# Editing a minibinder against a bacterial ferredoxin

Our target is ferredoxin from Bacteriovorax stolpii: MKECIDNCLNCFRVCEEAVSRAIESSNINTEHVKLLQACATICMTSAEFMMIESNYHYDTCGLCAKICRACAKDCENGSEAWMQECYEACTKCAYSCEGMSKMGH

Our starting binder is this 93-residue design: GKKEIAKILVDLLAEVLKDEEFKSEDNRYRALLYYPQIKALEEKGKLSEEARKVLEKLRKSKRFKKFEEKVKKNPEFRKLAEQMELRAKRIFN

Co-folded model of the target and the binder:
């Protein structure tokens, strides 16, 4: 639980910053921005559900893992530092959230 | 329980502050994600004696003082701190 809370909180921060960077681009990728926003939202929600010990945190972690995997894929081949940071944070978060989700089965 | 969650958050804050490379902006942002939650749980009496003692040591540290100074001096950090405090009060009321 400790690792998953940490990864979700960090991924929330990284995705929030990534939205700011993506919006500053001269060629804004709207779908990428929407995915980063979704990722930030589900990461914070998953962290809060774990912190309040909601029985639904297994379900939110499952969704968080899916969205983080998609977000990491969008950032995987990015040349910018913020994309590399996003890839790393989302990958770590997806891995820990997948493990957390499986504990509910 | 809430005391176990509080201990998790205190341990995470301690890990961030123990990092020898804690000068980075990322580590200060991470401390900001944990500390408001810890304060909310502390106000609700949800810190065990062990967690309280660790938190007392952390609050005296030079690295924690630098974190507090950053929040005071930087408007963006202050805004995020206030947001995280509001979130913490909502979920730990």

Let's look at the site, which is mostly helical. Binder helix 1 runs past target Lys2, Asp6, Met51 and Glu53. Helix 2 meets target Asp6, Leu9, Arg13 and Met51, while helix 5 covers target Met44, Glu48, Met51 and Ile52.

Every structure and binding change here is computed by a predictive model, with nothing measured in the lab. Each trial starts from the best design so far, which we'll call the parent sequence, and is judged against it.

## Helix 2 across the site

We begin with histidine in place of binder Gln37, which rests against target Met51. The modelled interface improves, and His37 joins the parent sequence. The histidine keeps that contact, while binder Met84 gains target Phe12 and binder Leu33 loses target Arg13. A flat ring may fit against methionine better than a flexible amide does.

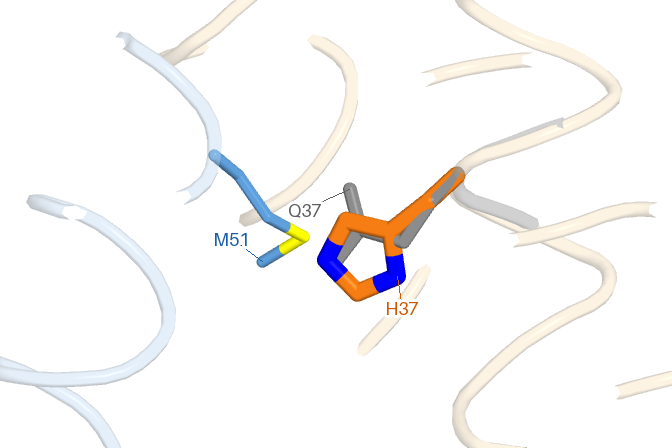
Histidine in place of Gln37 beside target Met51, with the old side chain gray, the new one orange and the target residue blue. Each close-up shows one of several predicted models, with close polar atoms joined by dashes; the text goes by what most predictions agree on, which may be fewer bonds.

Next comes tryptophan in place of binder Arg30, which forms a salt bridge with target Asp6 and touches target Asn10. This design is predicted to bind far worse. The ring lies against target Asn10 and Arg13, but the bridge is gone, as is one between binder Asp26 and target Arg13. Bulk seems a poor substitute for charge pairing here.

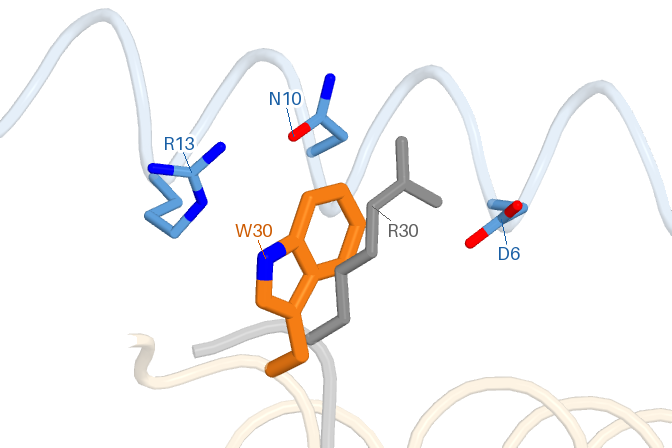
Tryptophan in place of Arg30, with target Asp6, Asn10 and Arg13.

What about lysine in place of the same Arg30, facing target Asp6 and Asn10? Predicted affinity is much lower. Lysine touches Asn10 but makes no bridge to Asp6, despite its positive charge. The position probably needs the reach and hydrogen-bonding geometry of arginine, and Arg30 stays.

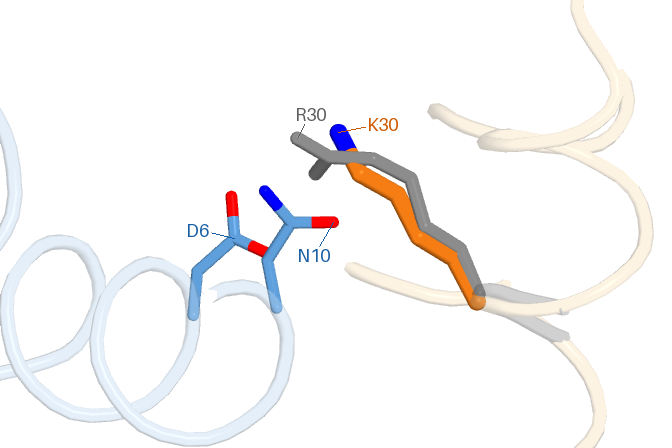
Lysine in place of Arg30, with target Asp6 and Asn10.

## Along helix 5

The next trial puts isoleucine in place of binder Leu80, which has no stable contact with the target. The modelled interface deteriorates. Isoleucine has no such contact either, so the contacts leave this unexplained.

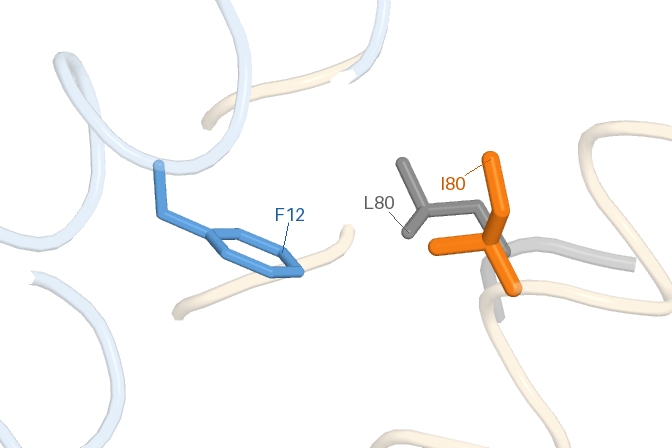
Isoleucine in place of Leu80, with target Phe12.

Farther along, we have isoleucine in place of binder Phe92, whose ring sits against target Met51. We expect a much weaker binder from this edit. The model cannot place it reliably, so we have no new contacts to read. Perhaps the smaller, branched side chain fails to cover the methionine as the ring does. Neither edit to this helix is kept.

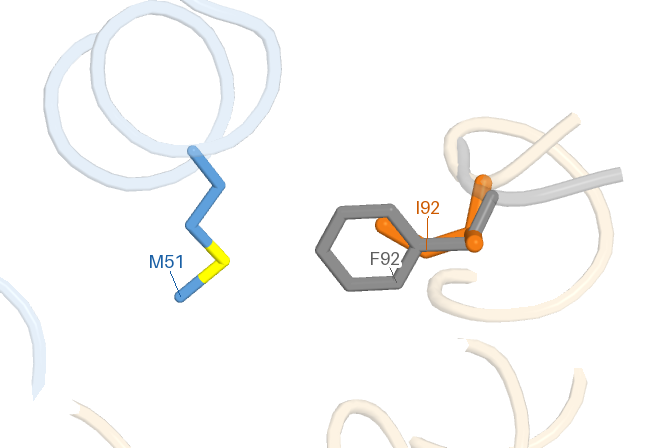
Isoleucine in place of Phe92, with target Met51.

## Helix 1 and the edges of the interface

Now take two binder edits together: asparagine in place of Leu9, which touches target Met51, and glutamate in place of Leu12, which touches target Lys2 and Asp6. The pair is predicted to bind worse and is dropped. The binder shifts, its Asn9 hydrogen-bonding to the Met51 backbone and its Glu12 forming a salt bridge to Lys2. But Glu12 also sits near the negative Asp6, and binder Glu15 loses its own bridge to Lys2. Repulsion and lost hydrophobic packing may outweigh the gains, though we cannot separate the edits.

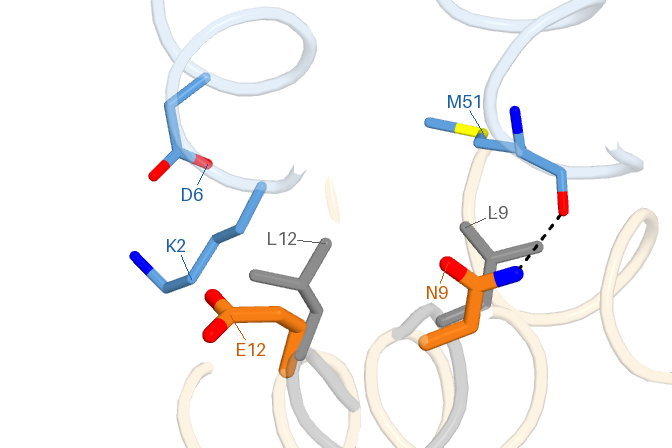
Asparagine in place of Leu9 and glutamate in place of Leu12, with the old binder laid onto the new pose beside target Lys2, Asp6 and Met51.

Then comes serine in place of binder Lys18, which makes no lasting contact with the target. Predicted affinity is higher, so Ser18 enters the parent sequence. Serine also stays clear of the target, and the only new feature is binder Arg30 approaching the similarly charged target Lys92. These contacts do not account for the gain.

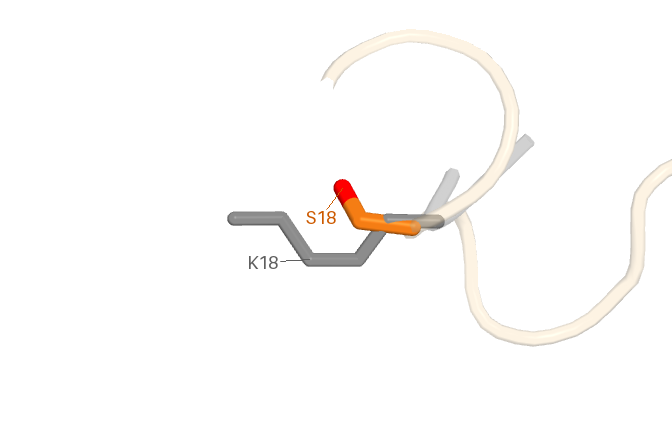
Serine in place of Lys18, with no target residue near enough to draw.

Over on helix 5, we try asparagine in place of binder Leu80, still without a regular partner on the target. This is expected to be a weaker binder, and leucine stays. Asparagine finds no partner, binder Met84 loses target Phe12, and binder Arg30 now sits near the positive target Arg13. A polar residue here may unsettle the neighboring hydrophobic packing.

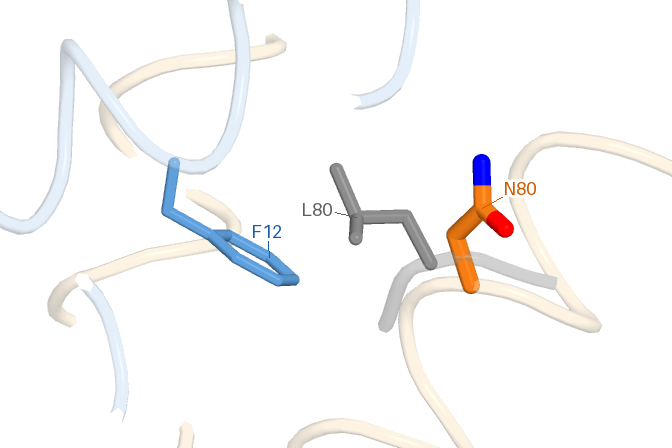
Asparagine in place of Leu80, with target Phe12.

Back on helix 1, a trial combines arginine in place of binder Ile5 with glutamine in place of binder Leu12. Ile5 lies against target Met51 and Glu53, and Leu12 against target Lys2 and Asp6. The modelled interface deteriorates sharply, and both edits are discarded. Yet the new contacts look attractive: Arg5 touches target Met1 and Met51, bridges to Glu53 and hydrogen-bonds to the backbone of target Met50, while Gln12 hydrogen-bonds to Lys2. Such bonds may not repay the cost of pulling polar groups out of water, and either edit could be responsible.

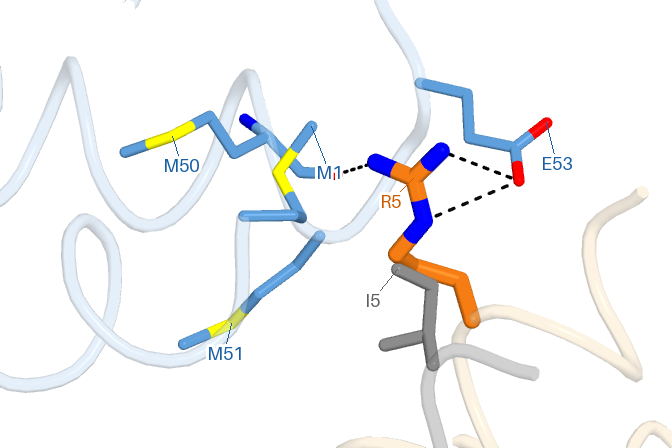
Arginine in place of Ile5, with target Met1, Met50, Met51 and Glu53.

Now consider glutamine in place of binder Leu9, the neighbor of target Met51. The design is predicted to bind far worse, and it has no trustworthy placement on the target. Both trials with an amide here lose ground, which suggests that Met51 prefers a nonpolar partner at this position. We keep the leucine.

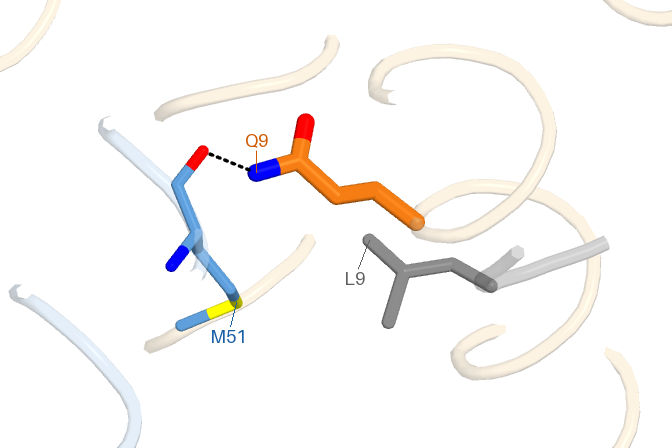
Glutamine in place of binder Leu9, with target Met51.

## Around target Phe12 and Arg13

Here we put aspartate in place of binder Tyr29, which lies along target Arg13. Predicted affinity is lower, so tyrosine remains. Despite its opposite charge, aspartate only grazes the arginine. It is probably too short to replace the broad surface of the ring.

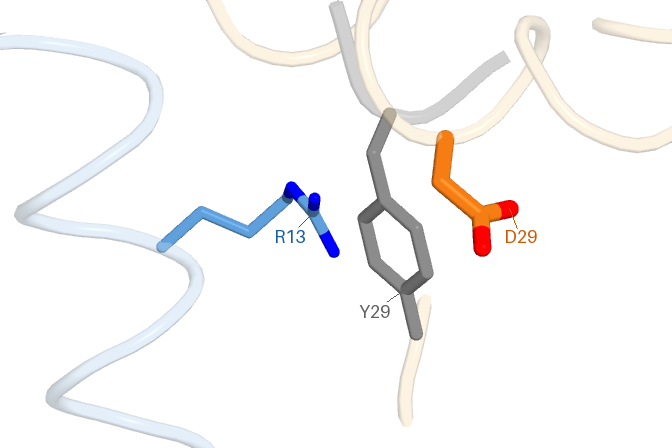
Aspartate in place of Tyr29, with target Arg13.

One helical turn on, we try isoleucine in place of binder Leu33, which contacts target Leu9. The result is expected to be a far weaker binder, and the edit is set aside. Its position on the target is uncertain. Isoleucine branches closer to the backbone than leucine, which may disturb the helix or its fit.

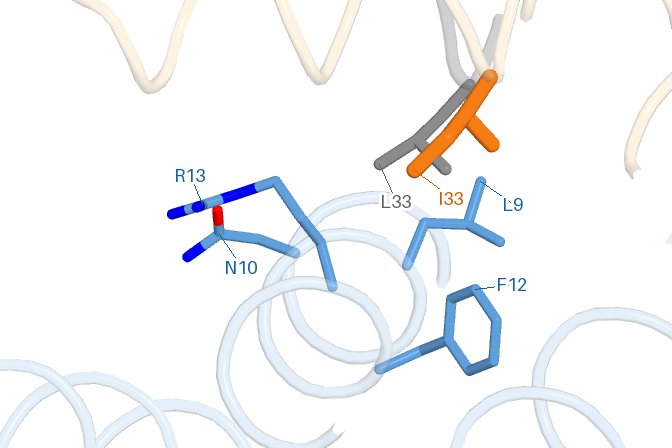
Isoleucine in place of Leu33, with target Leu9, Asn10, Phe12 and Arg13.

Another trial pairs arginine in place of binder Lys2, which just brushes target Glu53, with phenylalanine in place of binder Leu80, which has no consistent target contact. The modelled interface improves, and both edits pass into the parent sequence. Arg2 still only brushes Glu53, but Phe80 reaches target Phe12, and binder Leu33 regains target Arg13. Aromatic packing is a plausible reason, since leucine, isoleucine and asparagine all miss that contact, but no trial isolates either edit.

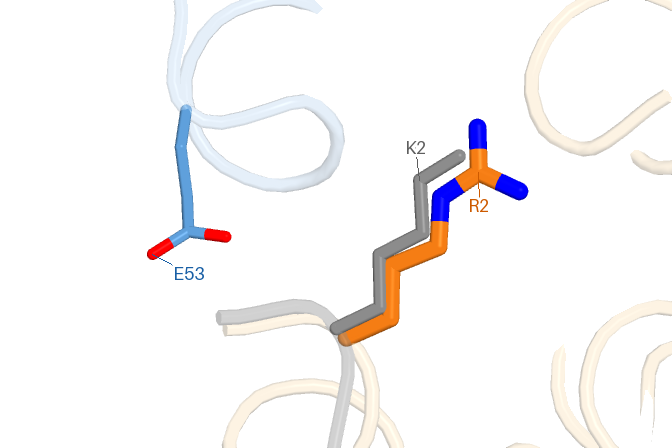
Arginine in place of binder Lys2, with target Glu53.

## Target Met51 and the target's amino terminus

We return to helix 2 for alanine in place of binder His37, which leans on target Met51. Predicted affinity is far lower, and histidine is retained. Alanine holds no contact with the target, and binder Met84 loses target Phe12. A methyl group probably leaves a gap that glutamine and histidine can fill.

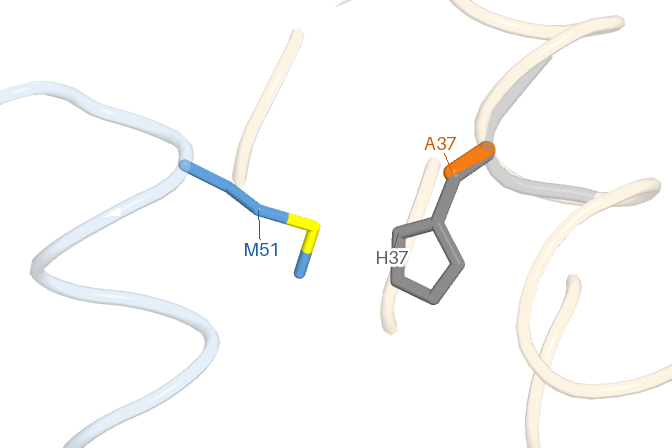
Alanine in place of His37, with target Met51.

What happens with isoleucine in place of binder Leu12, against target Lys2 and Asp6? The design is predicted to bind much worse, so leucine stays. Isoleucine touches the same residues, and binder Arg90 even gains a salt bridge to target Glu48. The contacts do not explain the loss, though side-chain shape may matter.

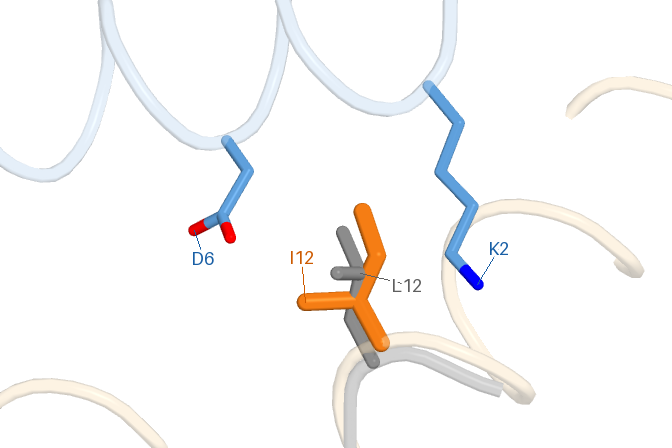
Isoleucine in place of Leu12, with target Lys2 and Asp6.

Now we take arginine in place of binder Ile5 on its own, removing the isoleucine that meets target Met51 and Glu53. The modelled interface deteriorates badly, and no dependable pose emerges. In this parent sequence, then, arginine does harm without glutamine at position 12. The spot probably suits a compact hydrophobic residue, and Ile5 stays.

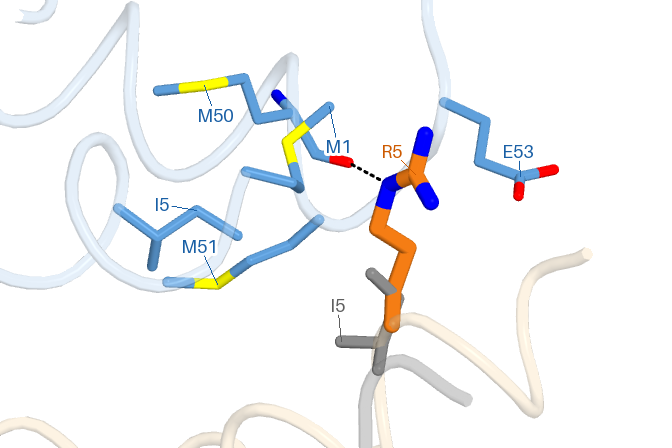
Arginine in place of binder Ile5, with target Met1, Ile5, Met50, Met51 and Glu53.

## The whole interface

The best design carries arginine in place of Lys2, serine in place of Lys18, histidine in place of Gln37 and phenylalanine in place of Leu80. It is predicted to bind far better than the starting design, and its interface is modelled with confidence.

Here is its sequence: GRKEIAKILVDLLAEVLSDEEFKSEDNRYRALLYYPHIKALEEKGKLSEEARKVLEKLRKSKRFKKFEEKVKKNPEFRKFAEQMELRAKRIFN

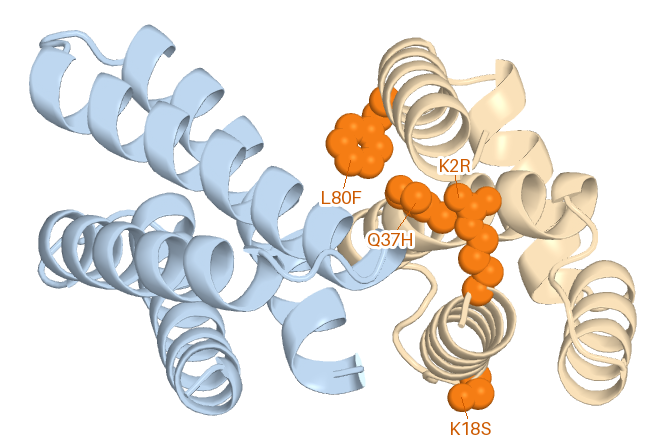
The whole final complex, with the target pale blue, the binder pale orange and the side chains that differ from the start as orange spheres.

So what does this target want? The predictions favor a largely hydrophobic surround for target Met51, built from binder Ile5, Leu9, Ile91 and Phe92, with histidine at position 37. They favor binder Arg30 against target Asp6, an aromatic Tyr29 against target Arg13, and leucines at binder positions 12 and 33. Binder Phe80 against target Phe12 looks useful, though it shares its credit with Arg2, and Ser18 helps for reasons we cannot see. Salt bridges from binder Glu15 and Arg87 to target Lys2 and Glu48, respectively, are also present, but those binder positions go untested.

The predictions argue against trading the hydrophobic contacts of helix 1 for polar ones, cutting back the side chains at binder positions 29 and 37, or putting isoleucine at 12, 33, 80 or 92. Above all, they warn us against assuming that similar residues are interchangeable: on this modelled surface, lysine does not stand in for binder Arg30, nor isoleucine for leucine.